Fitting a Nanobody to a Crp-Type Helix-Turn-Helix Protein

How does a binder grip a surface where small hydrophobic patches lie among charged side chains and exposed backbone? It has to cover the nonpolar groups while finding partners for the polar ones it cuts off from water. That is the problem posed by this site on an HTH crp-type domain-containing protein from Paracoccaceae. All structures and binding effects here are computed predictions, not measurements.

The target sequence: MARTRAAEVDRDGRTEVLLERFAEHYPIYQYAFVEFVVDHLTDLARSFEGDLQKMLLLAVIGQRRLRAIREAGGDPRAVPAERMSVSASRLADVTGIPRESVRRKLARMEERGWIAQAADGGWFILADESGTDTRVRRDLAEVDLRSRRRVARLVADLEALCDRPGG

The starting nanobody: EVQLVESGGGLVQAGGSLRLSCAASGSIFSNNIMGWYRQAPGKQRVVVASINSNGRITYSNSVKGRFTISRDNAKNTVYLQMNSLKPEDTAVYYCWLADEYARLYWGQGTQVTVSS

The predicted pose of the binder on its target:
């Protein structure tokens, strides 16, 4: 309670400092952020055969999976697939992708062995044989490593703005 | 904790037929998906067909109309009837099971070779 409230106040103060630094050094901020966005999306597009809409659909299903795992105490082996599933209708609603396009893209990812339909018709990401990771992440391990490196570089670049003299 | 035992692979002439079987044993929940992957040399593995315990079936476009998947829930056994076989169907075929916790198990694979 007190720790959570104190952390939120510190986070609000740190956010305000960063916003001021982004404004003061806007071209540096903008270059770092746009470079990250371009590099990241380009890399993901290659991994999804040029189809970022497939990546977006998978990301929404992935977020549902991660939320369900968190709600269950952090062990994915304890989470039923139906709690990790998202309907095609829900996917269309949240992404703005037309339903028929969603269906076709899900079928391609199902054929790849990344996702399957639960008994209720919703789509979920298949776990690997250990039950603690996903086949998607294992198949995309190099992309995952590059993505983590890009995020770390972005964080380091943006934090350095707090160390710069006023601009 | 789930074991999958495959049978029925082999060598067959183009236009011929094969029937694959896969029996699952161990700690199997009633809600599951069983199916077949295949992997040709130098290619990514792809889903061929799947069937859940409620009877919902999925086929890849490359085999639709030629392959038939079925299951016997009492025996936890899945079958793949492969008709009108083509040389491009040559691959290692893996039985798989996805349990109700999304955990994937699969077998050792069985070779199917279709000669021209």
């Amino acid at each position: 309670m007190a720790r959570t409230r104190a952390a939120e106040v510190d986070r609000d103060g740190r956010t305000e400092v960063l916003l001021e630094r982004f404004a003061e050094h806007y071209p540096i901020y903008q270059y770092a952020f746009v470079e990250f966005v371009v590099d990241h999306l380009t890399d993901l597009a290659r991994s999804f055969e040029g189809d970022l809409q497939k990546m977006l659909l998978l990301a929404v299903i992935g977020q549902r999976r991660l939320r369900a795992i968190r709600e269950a105490g952090g062990d994915p082996r304890a989470v039923p697939a139906e709690r990790m599933s998202v309907s095609a209708s829900r996917l269309a609603d949240v992404t703005g992708i037309p339903r028929e396009s969603v269906r076709r893209k899900l079928a391609r990812m199902e054929e790849r062995g990344w996702i399957a339909q639960a008994a209720d018709g919703g789509w979920f990401i298949l776990a690997d044989e250990s039950g603690t990771d996903t086949r998607v992440r294992r198949d995309l391990a190099e992309v995952d490593l590059r993505s983590r490196r890009r995020v770390a570089r972005l964080v380091a670049d943006l934090e350095a703005l707090c160390d710069r003299p006023g601009g | 904790e789930v074991q999958l035992v495959e049978s029925g692979g082999g060598l067959v002439q183009a236009g011929g037929s094969l029937r694959l079987s896969c029996a699952a044993s161990g700690s199997i929940f009633s809600n599951n998906i069983m199916g077949w992957y295949r992997q040709a040399p130098g290619k990514q593995r792809v889903v061929v067909a799947s069937i859940n315990s409620n009877g919902r079936i999925t086929y890849s476009n490359s085999v639709k109309g030629r392959f038939t998947i079925s299951r016997d829930n009492a025996k936890n056994t899945v079958y793949l009837q492969m008709n009108s076989l083509k040389p491009e169907d040559t691959a290692v075929y893996y039985c798989w099971l996805a349990d109700e916790y999304a955990r994937l198990y699969w077998g050792q694979g069985t070779q199917v070779t279709v000669s021209s």

Residues are numbered sequentially along each chain, not by an antibody scheme. Each design is compared with the parent sequence, meaning the best one so far.

Ile33, in the binder's CDR1, rests against the target's Phe124. What's the binding verdict on Ile33Arg? Unfavorable: predicted binding is much weaker. No reliable bound arrangement emerges, so one can only infer that arginine's broad guanidinium group fits this spot poorly.

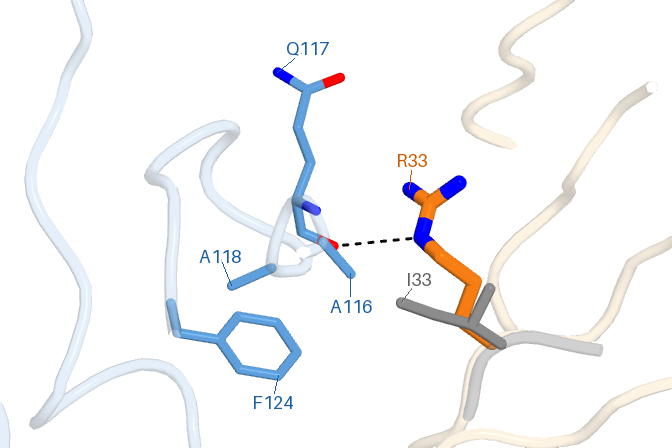
Ile33Arg near target Ala116, Gln117 and Phe124, with the old side chain gray, the new one orange and target residues blue. These views use one predicted model apiece and draw its polar contacts as dashes; only those that persist from model to model count as bonds in the text.

The binder's Arg103, in CDR3, lies against Gly131 in a target loop. Assume Arg103Tyr is introduced. Is binding predicted to drop? Yes, sharply. The complex cannot be modelled with confidence; perhaps a rigid ring cannot follow the loop as flexible arginine does.

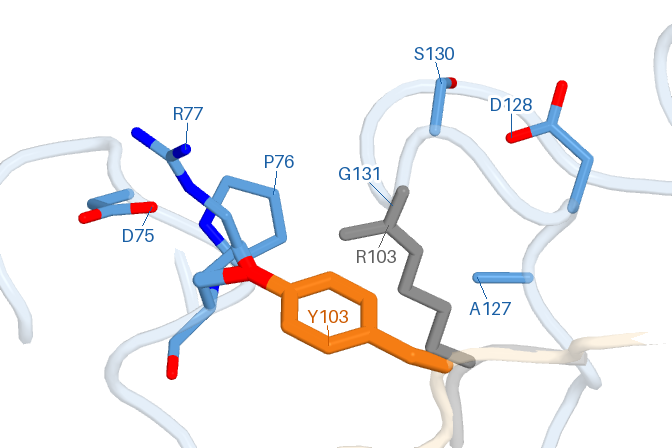
Arg103Tyr near target Arg77, Asp128 and Gly131.

Nearby in CDR3, Tyr101 covers the target's Ala78, Val79 and Pro80. How does Tyr101Met affect the thermodynamic favorability of binding? It is predicted to go down. Methionine reaches the same residues, but a thin, flexible chain probably covers this nonpolar stretch less well than a flat ring.

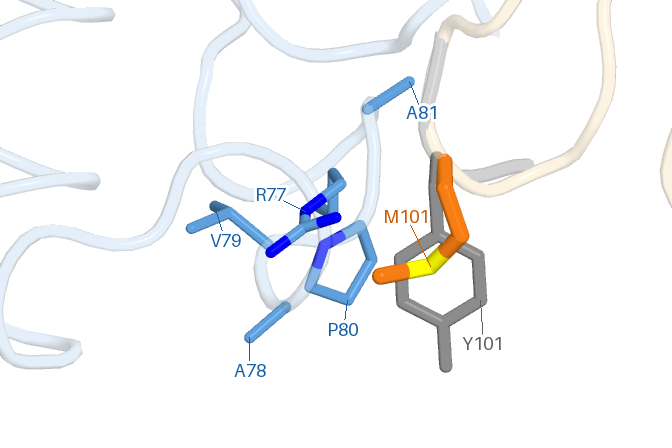
Tyr101Met beside target Ala78, Val79 and Pro80.

Thr58, in CDR2, leans on Glu110 in a target helix. What's the verdict on Thr58Ser? Favorable: stronger predicted binding, and the edit enters the parent sequence. Serine's hydroxyl forms a hydrogen bond to Glu110. This may help, though such bonds compete with water and this one need not explain the gain.

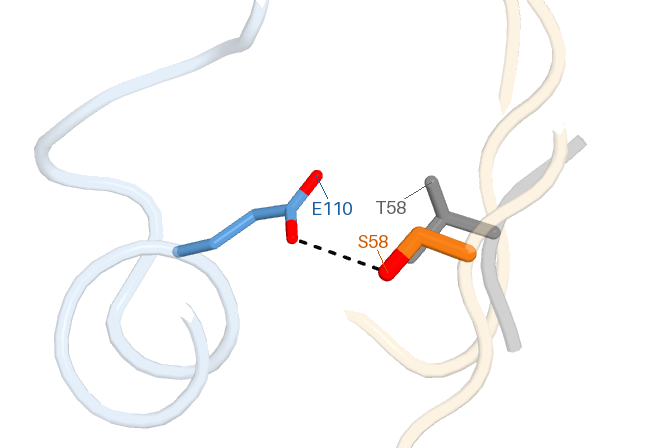
Thr58Ser beside target Glu110.

Leu104, in CDR3, only grazes the target's Ala127, Asp128 and Glu129. With Leu104Pro, is binding expected to drop? Yes, steeply, and the binder has no dependable placement. Proline lacks an amide hydrogen and restricts the backbone, which may disrupt the neighboring backbone pairing of binder Ala102 with target Ala127.

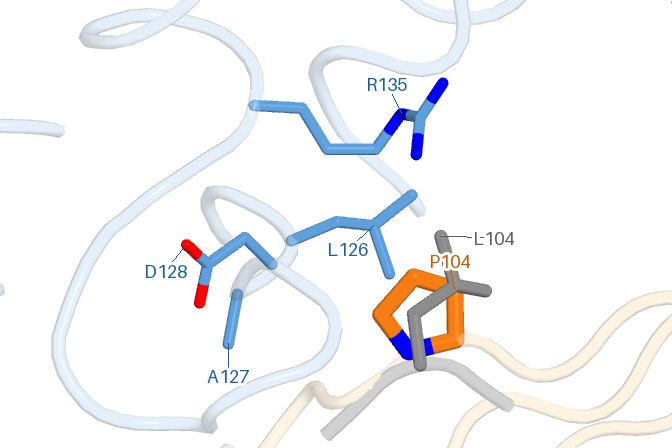
Leu104Pro near target Leu126, Ala127, Asp128 and Arg135.

Take the same loosely engaged leucine. How does Leu104Thr affect the favorability of binding? It goes up in the prediction, and the edit joins Ser58 in the parent sequence. Thr104 contacts target Leu126, makes backbone-to-backbone hydrogen bonds with Ala127 and Glu129, and bonds through its hydroxyl to the Ala127 backbone. Elsewhere, binder Tyr37 meets target Gly113, binder Trp96 meets Leu126, and a close approach of like charges between binder Arg45 and target Arg135 disappears. A compact side chain that favors an extended backbone probably lets the chains draw together.

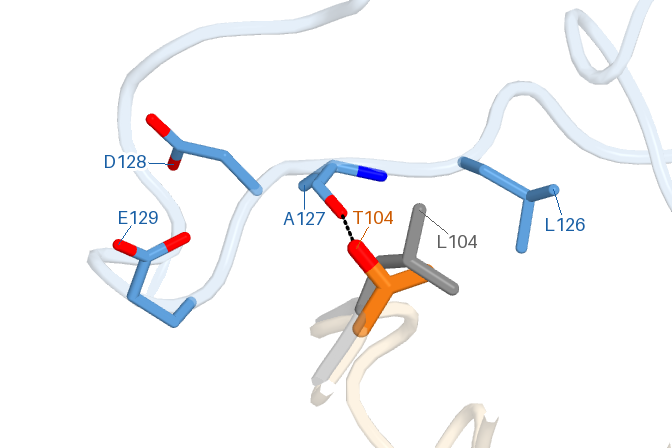
Leu104Thr alongside target Leu126, Ala127, Asp128 and Glu129.

Binder Thr104 now engages both Leu126 and the target's backbone. What's the verdict on Thr104Phe? Unfavorable: weaker computed binding. Phenylalanine touches target Leu126 and Arg135, but of threonine's hydrogen bonds only the backbone pairing with Ala127 survives. Binder Trp96 leaves Leu126, and binder Arg45 trades its backbone hydrogen bond to Arg135 for a like-charge encounter. The bulky ring seems to wedge the chains apart.

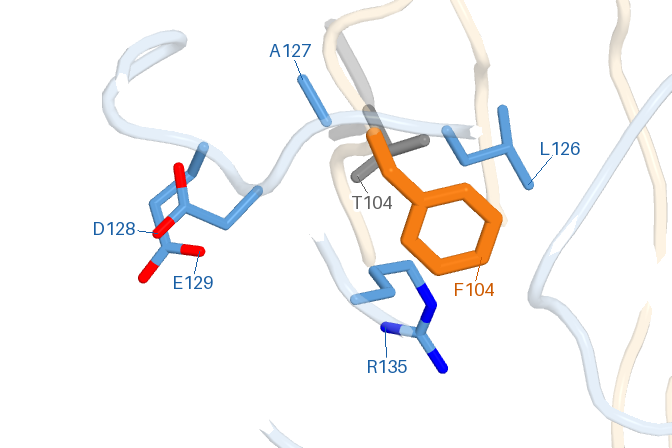
Thr104Phe near target Leu126, Ala127, Glu129 and Arg135.

Return to binder Tyr101, lying over target Ala78, Val79 and Pro80. Assuming Tyr101Glu, is binding predicted to fall? Yes, by a wide margin. No trustworthy complex results, plausibly because a carboxylate gives up water here and gets little back from nonpolar side chains.

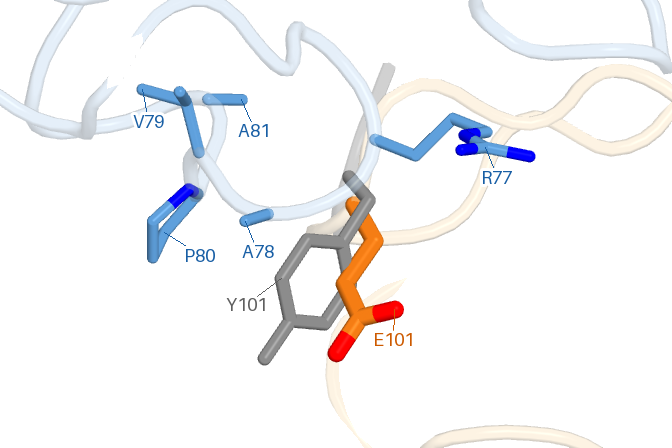
Tyr101Glu, laid onto the earlier design's pose, near target Ala78, Val79 and Pro80.

Ser50, in CDR2, hardly reaches target Glu110. What does Ser50His do to the favorability of binding? It is essentially unaffected in the prediction, so serine stays. Histidine both touches Glu110 and hydrogen-bonds to it, but the cost of dehydrating these groups may cancel the benefit.

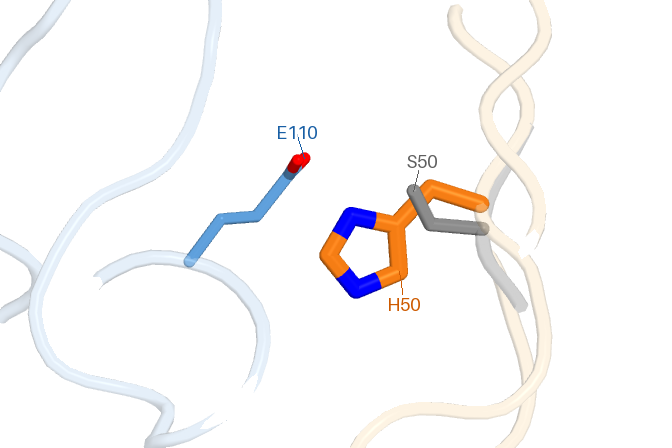
Ser50His beside target Glu110.

Glu100, in CDR3, pairs its backbone with that of target Ala81. What's the verdict on Glu100Tyr? Indifferent: no real change in predicted binding, and the edit is not kept. The backbone bond persists, the ring meets target Pro80, and binder Asn54 meets target Ala119. These additions apparently bring little net benefit.

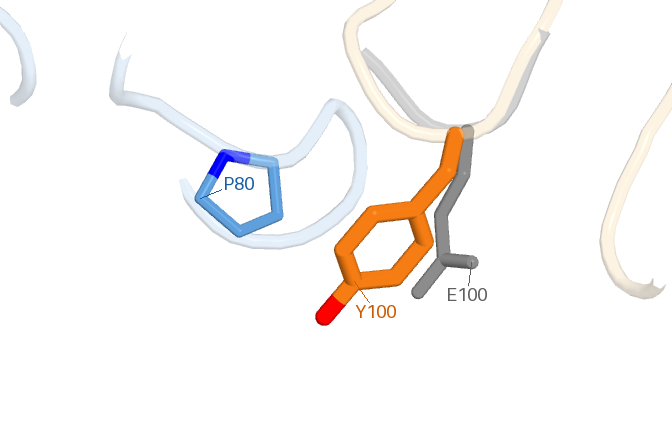
Glu100Tyr beside target Pro80.

Binder Ser58 donates a hydrogen bond to target Glu110. Suppose Ser58Val is made. Is binding predicted to drop? No, it stays about level, and the parent sequence keeps serine. Valine sits against Glu110 without the bond, and binder Ser60 loses touch with target Glu111. The hydroxyl thus looks dispensable in this background, and the contacts do not fully explain serine's earlier advantage over threonine.

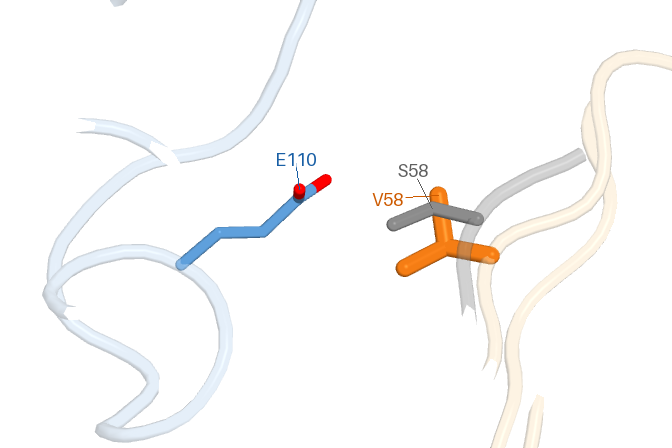
Ser58Val beside target Glu110.

Binder Ile33 still rests on target Phe124. How is the favorability of binding affected by Ile33Lys? It is computed to be about the same, so isoleucine remains. Lysine instead contacts target Ala116 and hydrogen-bonds to the Gln117 backbone. Binder Asn54 and Arg56 engage target Ala119, while binder Ser60 leaves Glu111. The gains may offset the losses. Positive charge alone seems not to explain the arginine result, although that design had a different parent sequence.

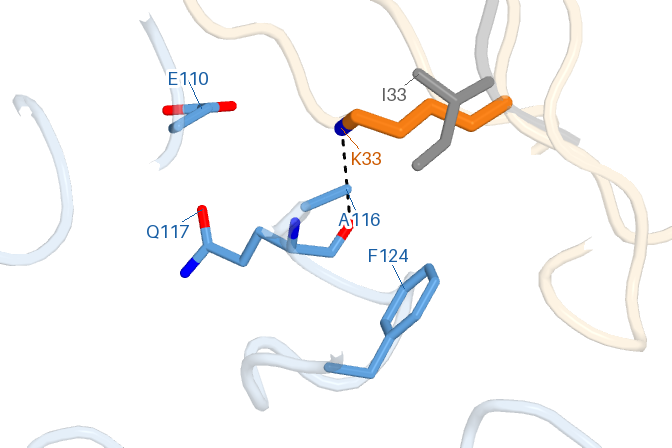
Ile33Lys among target Glu110, Ala116, Gln117 and Phe124.

In the current parent sequence, Arg103 lies along target Glu129 and Gly131. What's the verdict on Arg103Leu? Unfavorable: binding is predicted to weaken. Leucine contacts target Arg77 instead, and binder Tyr37 loses Gly113, although binder Asn54 gains Ala119. A long, positive side chain probably suits this acidic loop better than a hydrophobic one, consistent with the tyrosine result.

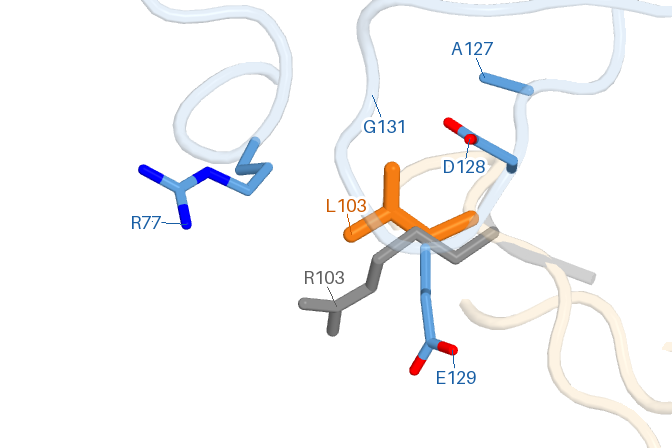
Arg103Leu near target Arg77, Glu129 and Gly131.

Arg56, in CDR2, touches Gln117 on a target strand. If Arg56Thr is introduced, is binding expected to fall? No, it is expected to hold roughly steady, and the parent sequence is unchanged. Threonine makes no lasting target contact, which suggests that arginine's contact contributes little.

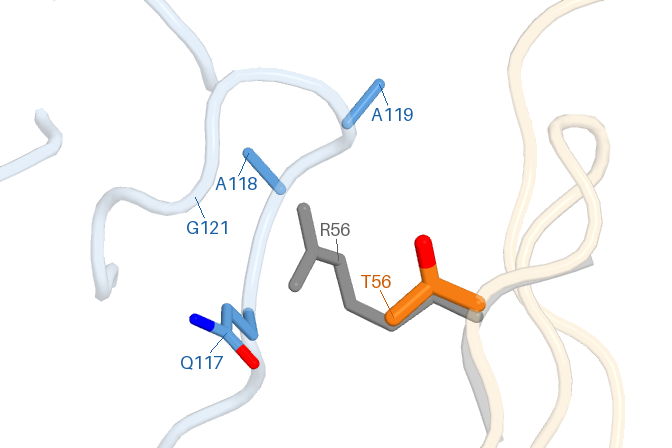
Arg56Thr near target Gln117, Ala118, Ala119 and Gly121.

Tyr105, at the end of CDR3, sits against target Glu129. How does Tyr105Arg affect the favorability of binding? The prediction hardly moves, and tyrosine stays. Arginine only brushes Glu129, so the opposite charges apparently form no useful salt bridge.

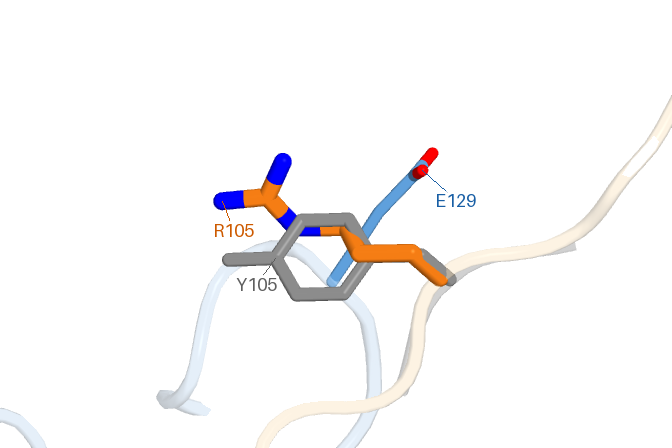
Tyr105Arg beside target Glu129.

Binder Glu100 holds target Ala81 through its backbone. What's the verdict on the charge reversal Glu100Lys? Indifferent: modelled binding is much the same, and the edit is left out. The backbone bond remains, while binder Ser60 loses contact with Glu111. Charge seems to matter little at position 100.

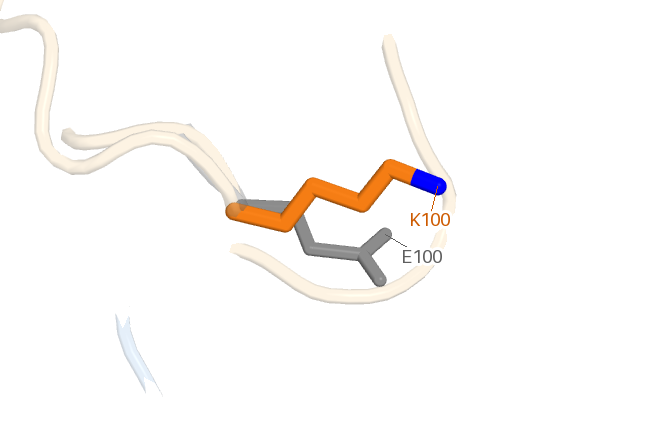
Glu100Lys, with no target residue close enough to be drawn.

Consider Glu100Leu at that same backbone contact with Ala81. Is binding predicted to drop? Yes, it is, so glutamate stays. Leucine keeps the hydrogen bond and touches target Pro80, just as tyrosine does without penalty. The contacts do not explain the difference.

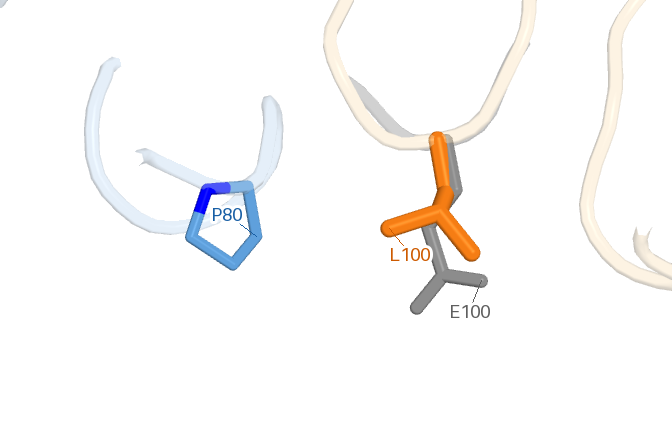
Glu100Leu beside target Pro80.

The best design overall is Thr58Ser/Leu104Thr. It is predicted to bind far better than the starting nanobody, with moderate confidence in the modelled interface.

Its sequence: EVQLVESGGGLVQAGGSLRLSCAASGSIFSNNIMGWYRQAPGKQRVVVASINSNGRISYSNSVKGRFTISRDNAKNTVYLQMNSLKPEDTAVYYCWLADEYARTYWGQGTQVTVSS

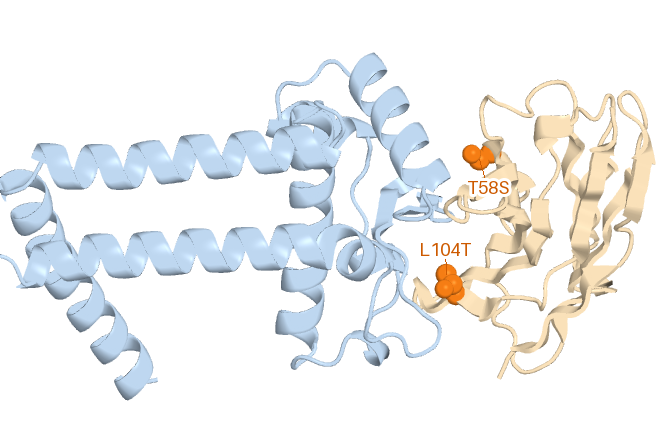
The whole final complex, with the target pale blue, the binder pale orange and the Thr58Ser/Leu104Thr side chains as orange spheres.

What, then, does this target want? The predictions favor a CDR3 that pairs its backbone with the target's: binder position 100 with Ala81, Ala102 with Ala127, and Thr104 with Ala127 and Glu129. Along that stretch they favor an aromatic ring at 101 over the nonpolar patch from Ala78 to Pro80, arginine at 103 beside the acidic loop, and compact, hydroxyl-bearing threonine at 104. Around it, binder Ile33 and Ala102 cover target Phe124, Trp96 covers Leu126, and framework Val47 holds the helix at Glu110 and Glu111, though of these only Ile33 is varied.

At binder position 58 the predictions prefer serine to threonine, with valine about as good as serine. They disfavor proline or a bulky hydrophobic residue at 104, methionine and especially glutamate at 101, leucine and especially tyrosine at 103, arginine at 33 and leucine at 100. The edits at 50, 56 and 105 make little difference. An added side-chain contact is no assurance of better predicted binding here, and a close backbone fit appears to count for more.